Client: What surface does this antibody Fv cover on its target, the HigA-family addiction module antidote protein from Methylobacterium?

Target: MSTVYRLENPCHPGGFLRRNIFEPNNLTVMGMASMLGITRQSLSDFLNEKTGLNAELAFRIEKAFGFNMEMMMEMQSRFDIALVRRREKKMQDELLARARSQPKKTGPQLVRTKPQIVASNRQRAAS

Starting design: VH: EVQLVQSGAEVKKPGASVKVSCKASGYTFIDYFMHWVRQAPGQGLEWIGYIILEGGYATYRRKFQGRVTMTADTSTSTVYMELSSLRSEDTAVYYCARDHGERRIGFAADYWGQGTLVTVSS VL: DVQVTQSPSSLSASVGDRVTITCRSSQSLLGVLNKYALSWYLHKPGKAPQLLIYEASKRLSGVPDRFSGSGSGTDFTLTISSLQPEDFATYYCQQTYSTPFTFGQGTKVEIK

Here is the predicted structure of the unmutated complex.
Amino acid sequence: MSTVYRLENPCHPGGFLRRNIFEPNNLTVMGMASMLGITRQSLSDFLNEKTGLNAELAFRIEKAFGFNMEMMMEMQSRFDIALVRRREKKMQDELLARARSQPKKTGPQLVRTKPQIVASNRQRAAS
Amino acid sequence: EVQLVQSGAEVKKPGASVKVSCKASGYTFIDYFMHWVRQAPGQGLEWIGYIILEGGYATYRRKFQGRVTMTADTSTSTVYMELSSLRSEDTAVYYCARDHGERRIGFAADYWGQGTLVTVSS
Amino acid sequence: DVQVTQSPSSLSASVGDRVTITCRSSQSLLGVLNKYALSWYLHKPGKAPQLLIYEASKRLSGVPDRFSGSGSGTDFTLTISSLQPEDFATYYCQQTYSTPFTFGQGTKVEIK
């Protein structure tokens, strides 16, 4: 039998690094930004989850802290996907609106749209 | 008291898969990383990979990439390592080992499971 | 990949002897906060490995003070100041500077 961990709330790699490395070791943003070769603001934004991980930062993190670059990029990807899933309804509505604004390809019109027949008491499967 | 208790010995044929479990107790499971290490008869220790329990992210040594999967069940504080397409050279004792969590920098395995012998023979 | 090589591969010693094992890395193991990503383990047949030293020189709590680690850069040493009967085992260094976290080939310490 296989037991697979299901990730309900994937973490952002910036938050992961802040909680697991920076805070327990009392690392400063200024000191670590210098070591990583990035600006203090860029590191701060990343640790506070305002910006995402790119491959160049992932490489620098791997050299500084030993976390595998591919693994950290997977963490970012799963976080991004989860964020989109939380907004799925809004994004679906936006895409549908764009599809409705596209010019329709119409052939010869033989039959107008039929009126809907009212009063199907179809139960609950629509919920 | 920190304990890592592994599943029992396994005998497998070439081409099969094995899934070894490692149940952790005595500490906050998701706060630590878990390594897997093996030792074939007459050989030294070989690092297989590790899993970050917060989120279930794993890294594997390249020679195992594609054949190994590490997973965890936080509700039971259990880590699993599955190795597929077994070969005779996969015969080894497999260990789970907890990374020293408060350090996170410099990785070191402070507590080890008792080991699980996996024998691959025809 | 970072490789670590131990020497000697084996040695014979008597109780009370001073024992020194070396570990050489293919590159510097100096990491964040000037910490060396090098650990030493003790392993006896039929038992799980035991962590002795981490960060090249820090002794894990509960490890006897006859065990000490030293070194920097690429060259590291485990010293047992007065060998005890329970110290006859195989010793491994491991680098944890970058994945894969490779072990040395081991040094077997045998009774003379």

Consultant: A largely helical one, with a hydrophobic patch of Phe16, Phe67 and Met71 and polar contacts at Arg19, Asn20 and Asn25. All structures and binding changes here are computed predictions, not observations. Binder residues carry H: or L: for the heavy or light chain, target residues have no prefix, and numbering is sequential along each chain.

Client: H:Glu54 in CDR-H2 forms a salt bridge with Arg19 and a hydrogen bond to Asn20, while H:Gly56 grazes Tyr5 and Arg78. What about H:Glu54→Trp with H:Gly56→Tyr?

Consultant: That design is predicted to bind much worse than the start. No reliable pose emerges, but losing the charge pair is a plausible cause.

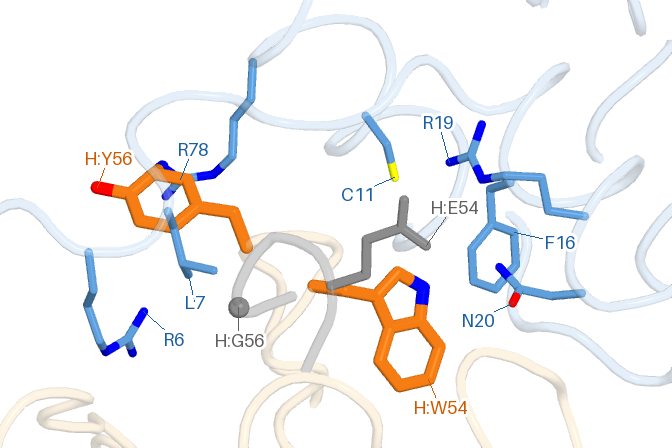
H:Glu54→Trp and H:Gly56→Tyr near Arg19, Asn20 and Arg78, with old side chains gray, new ones orange and target residues blue. Each close-up shows one of several predicted models, with close polar atoms joined by dashes; the description keeps to bonds found in a majority of the models.

Client: And H:Gly56→Tyr alone?

Consultant: Predicted binding is essentially unchanged. The tyrosine lies against Arg6 and Leu7, while H:Thr74 loses Tyr5. This tolerance points to the tryptophan as the likelier problem before.

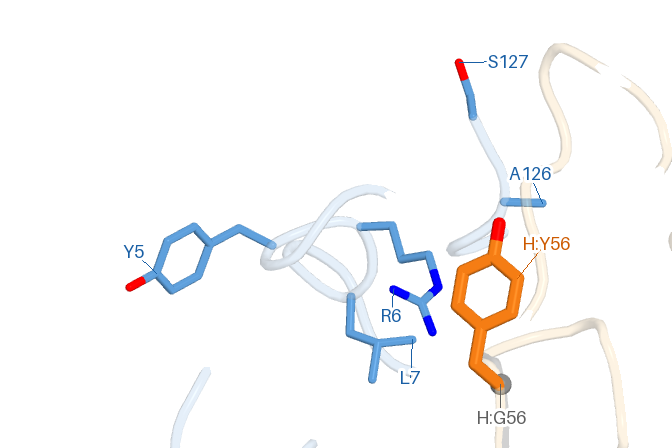
H:Gly56→Tyr beside Tyr5, Arg6 and Leu7.

Client: H:Phe107 in CDR-H3 rests on Gly66 and Phe67. How does H:Phe107→Ile fare?

Consultant: It ranks lower than the start, and its placement is uncertain. A branched side chain may cover this loop less well than a flat ring.

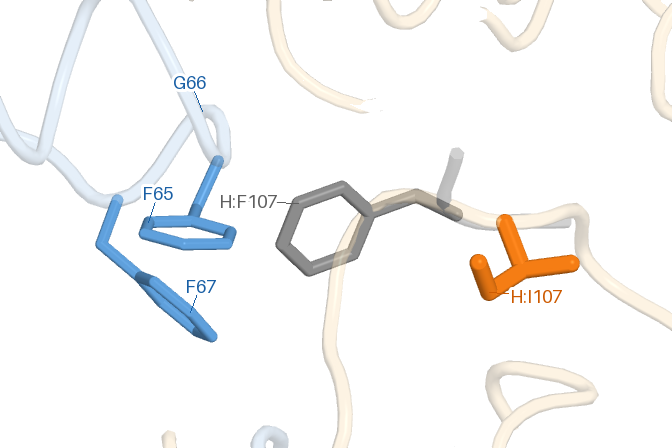
H:Phe107→Ile laid onto the earlier pose, near Phe65, Gly66 and Phe67.

Client: What of H:Ile30→Thr with H:Arg103→Gly? The isoleucine, in CDR-H1, has no lasting target contact; the arginine's backbone hydrogen-bonds to Asn25.

Consultant: The pair ranks about level with the start, which remains the running best. The pose shifts, glycine only skims Pro24 and Asn25, and H:Thr74 leaves Tyr5. The arginine side chain seems dispensable.

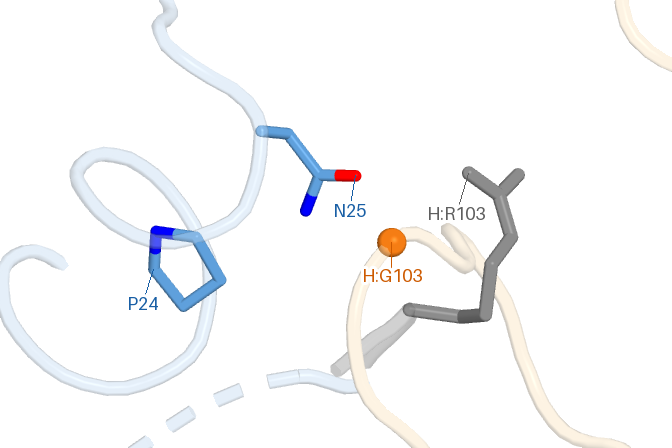
H:Arg103→Gly by Pro24 and Asn25, with the old binder laid onto the new pose.

Client: L:Tyr97 in CDR-L3 brushes Lys63 and Gly66. What does L:Tyr97→Arg do?

Consultant: It is predicted to stabilize the complex and becomes the running best. Arginine donates a hydrogen bond to the Lys63 backbone, apparently outweighing packing lost elsewhere on Ala64, Gly66 and Phe67.

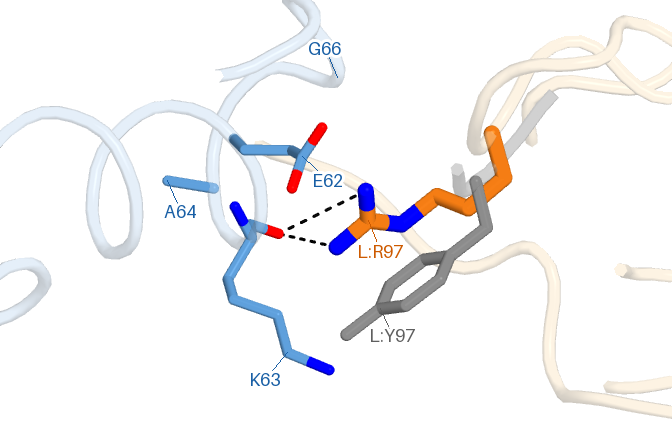
L:Tyr97→Arg near Glu62, Lys63 and Gly66.

Client: H:Gly55 now lightly touches Leu7 and Arg78, and L:Val32 in CDR-L1 sits against Met35 and Phe65. How about H:Gly55→Leu with L:Val32→Tyr?

Consultant: Predicted binding is reduced, with no dependable pose. Either larger side chain might crowd its site; their effects cannot be separated.

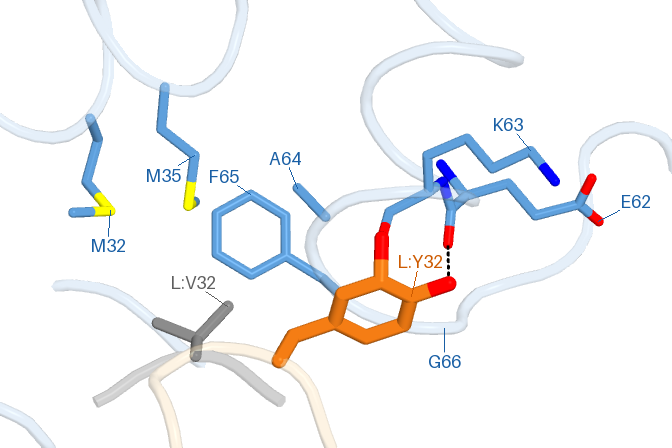
L:Val32→Tyr among Met32, Met35 and Phe65.

Client: And H:Tyr50→Phe, where the tyrosine leans on Met71?

Consultant: Its rank hardly moves. Phenylalanine just reaches Phe67 and Met71, and H:Ile52 regains Phe67. The hydroxyl appears unnecessary, though the running best keeps it.

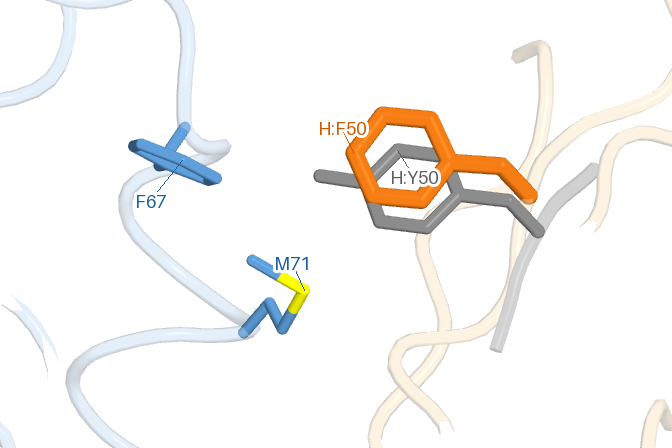
H:Tyr50→Phe beside Phe67 and Met71.

Client: What about H:Gly55→Phe with H:Arg104→Gln? The glycine grazes Leu7 and Arg78, the arginine Asn20, Ile21 and Asn25.

Consultant: Together they are predicted to bind worse. In a shifted pose, phenylalanine meets Glu74, Met75 and Arg78, while glutamine faintly contacts Asn20 and Asn25. The added packing may not repay the shift or the missing arginine.

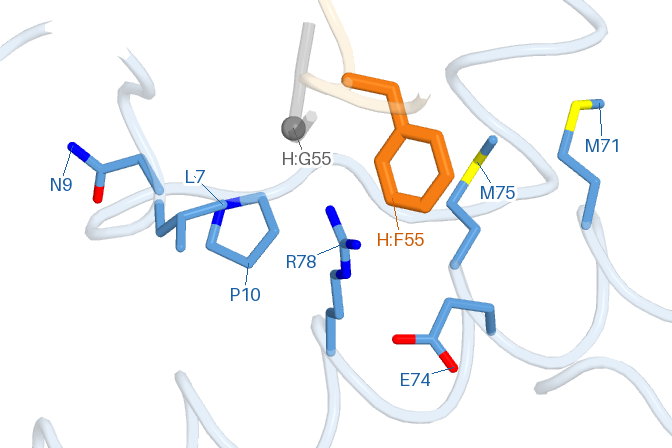
H:Gly55→Phe near Glu74, Met75 and Arg78.

Client: H:Arg103 has only glancing contact with Asn20, Ile21, Pro24 and Asn25. What follows from H:Arg103→Glu?

Consultant: The design ranks lower. Glutamate still brushes Pro24 and Asn25, so the contacts explain little; perhaps negative charge is unwelcome here.

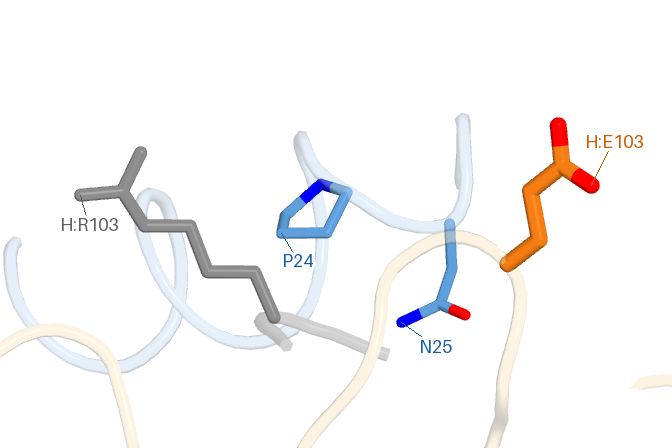
H:Arg103→Glu by Pro24 and Asn25, with the old binder laid onto the new pose.

Client: Suppose that same loosely held arginine changes by H:Arg103→His, alongside H:Tyr50→Asn at the Met71 contact?

Consultant: Predicted binding is about unchanged, and neither is kept. Histidine packs against Asn25 and hydrogen-bonds to it and to the Pro24 backbone, while H:Asn50 makes no steady contact. A gain and a loss may cancel.

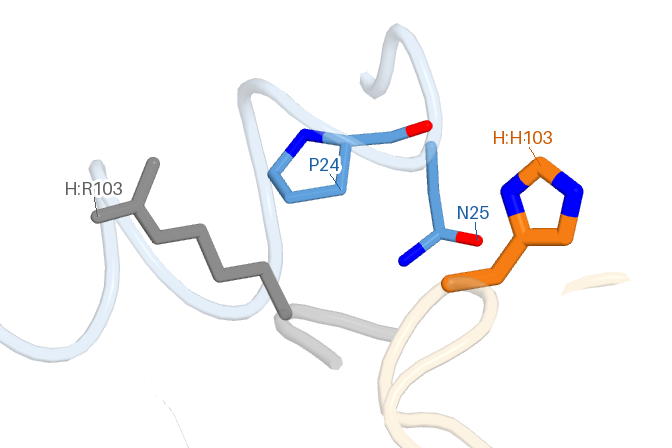
H:Arg103→His by Pro24 and Asn25, with the old binder laid onto the new pose.

Client: How does H:Ile30→Thr do alone, at a position without stable contact?

Consultant: It ranks alongside the running best without displacing it. Threonine also stays off the target, which probably explains the indifference.

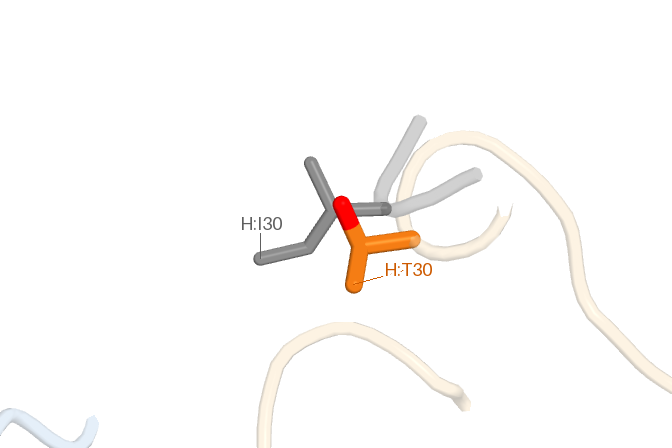
H:Ile30→Thr, with no target residue close enough to draw.

Client: H:Ile52 nestles against Phe16 and Met71. What about H:Ile52→Arg?

Consultant: That replacement is predicted to destabilize the complex greatly. There is no trustworthy pose, but a long, charged side chain presumably suits this hydrophobic patch poorly.

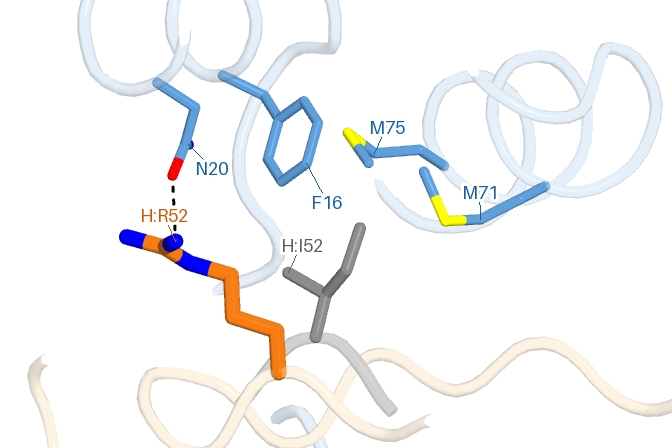
H:Ile52→Arg near Phe16, Met71 and Met75.

Client: H:Tyr57 lies across Met71, Glu74, Met75 and Arg78, and H:Gly55 skims Leu7 and Arg78. How do H:Gly55→Ile and H:Tyr57→Lys fare together?

Consultant: They rank far lower, with no settled pose. Isoleucine may strain a loop that needs glycine's flexibility, or lysine may be repelled by Arg78.

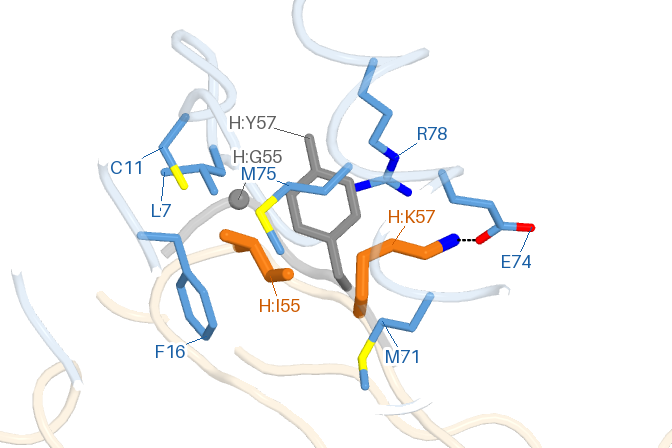
H:Tyr57→Lys and H:Gly55→Ile near Leu7, Met75 and Arg78.

Client: What of H:Arg103→Thr with L:Thr99→Gln? The arginine hovers by Asn20, Ile21, Pro24 and Asn25; L:Thr99 grazes Gly66 and Asn68.

Consultant: Predicted binding is improved, and both join L:Arg97 in the running best. H:Thr103 packs against Asn25 and hydrogen-bonds to it through its own backbone. L:Gln99 bonds to the Gly66 backbone and rests on Asn68, while H:Thr59 gains Met71. Either replacement could be responsible, as both appear to firm up loose contacts.

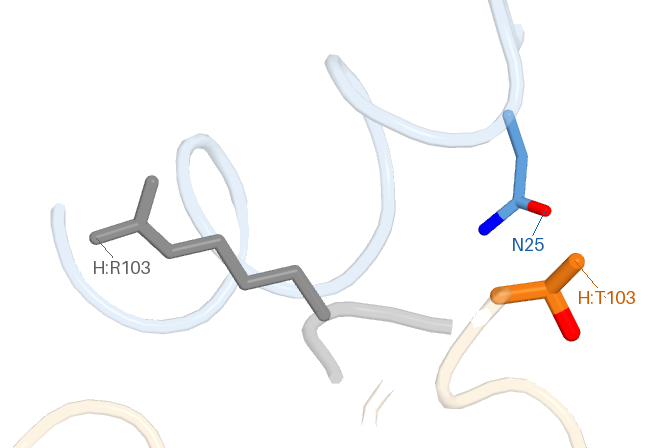
H:Arg103→Thr beside Asn25, with the old binder laid onto the new pose.

Client: L:Leu33 sits against Asn25 and Leu27. And L:Leu33→Tyr?

Consultant: This design is predicted to bind worse. Tyrosine keeps Leu27 but not Asn25, and neighboring L:Val32 loses Leu27, suggesting that the ring disturbs a close aliphatic fit.

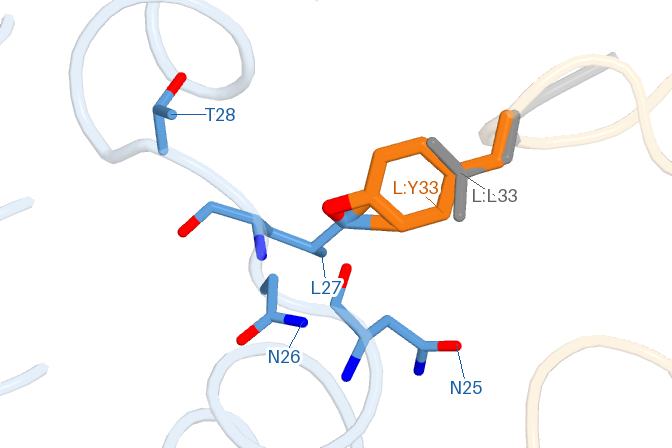
L:Leu33→Tyr near Asn25 and Leu27.

Client: H:Arg104 now packs against Asn20 and hydrogen-bonds to it. What does H:Arg104→Gln do alone?

Consultant: Predicted binding is sharply reduced. Glutamine settles on Asn25 instead, H:Thr103 loses its hydrogen bond there, H:Ile105 its packing there, and L:Val32 its Leu27 contact. Arginine's reach to Asn20 probably holds CDR-H3 in place.

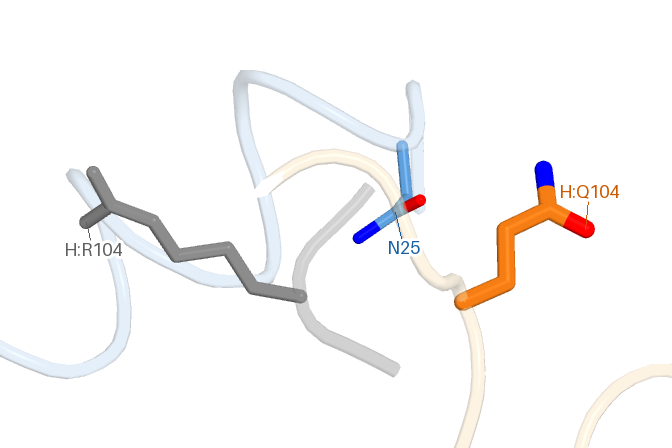
H:Arg104→Gln beside Asn25, with the old binder laid onto the new pose.

Client: And H:Tyr57→Thr, replacing the ring over Met71, Glu74, Met75 and Arg78?

Consultant: It ranks higher and is carried forward. Threonine retains all but Met71. H:Ile52 gains Phe67 and Met75, and H:Glu54 gains Cys11, although L:Gln99 loses its hold on Gly66 and Asn68. A small, uncharged side chain may let CDR-H2 sit closer.

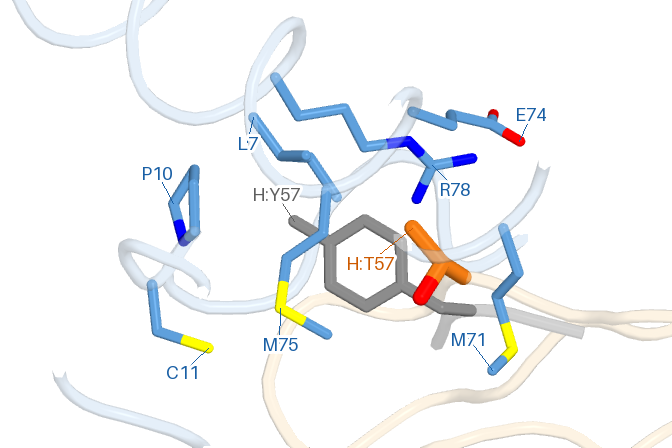
H:Tyr57→Thr near Met71, Glu74, Met75 and Arg78.

Client: Which design is best overall?

Consultant: The one combining H:Tyr57→Thr, H:Arg103→Thr, L:Tyr97→Arg and L:Thr99→Gln. It is predicted to bind far better than the start, with a confidently modelled interface.

Final design: VH: EVQLVQSGAEVKKPGASVKVSCKASGYTFIDYFMHWVRQAPGQGLEWIGYIILEGGTATYRRKFQGRVTMTADTSTSTVYMELSSLRSEDTAVYYCARDHGETRIGFAADYWGQGTLVTVSS VL: DVQVTQSPSSLSASVGDRVTITCRSSQSLLGVLNKYALSWYLHKPGKAPQLLIYEASKRLSGVPDRFSGSGSGTDFTLTISSLQPEDFATYYCQQTRSQPFTFGQGTKVEIK

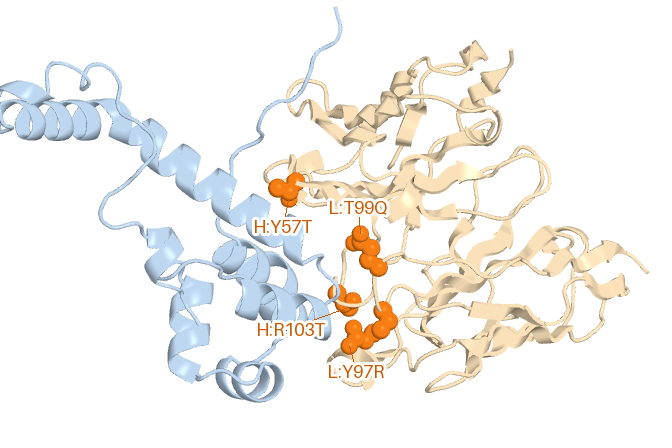
The whole final complex, with the target pale blue, the binder pale orange and side chains that differ from the start as orange spheres.

Client: So what does this target want from a binder?

Consultant: The predictions favor a hydrophobic center, with H:Phe33, H:Ile52 and an aromatic H:Phe107 covering the patch around Phe16, Phe67 and Met71, and aliphatic L:Val32 and L:Leu33 toward Met35 and Leu27. Around it they favor polar partners: H:Glu54 for Arg19, H:Arg104 for Asn20 and L:Arg97 for the Lys63 backbone. Small, neutral threonine suits H:57, while H:Thr103 and L:Gln99 are supported only as a pair. H:30, H:50 and H:56 seem tolerant.

They argue against arginine at H:52, glutamate at H:103, tyrosine at L:33, losing the ring at H:107 and shortening H:Arg104. Tryptophan at H:54 and bulk at H:55 also look risky, though those appear only alongside other replacements.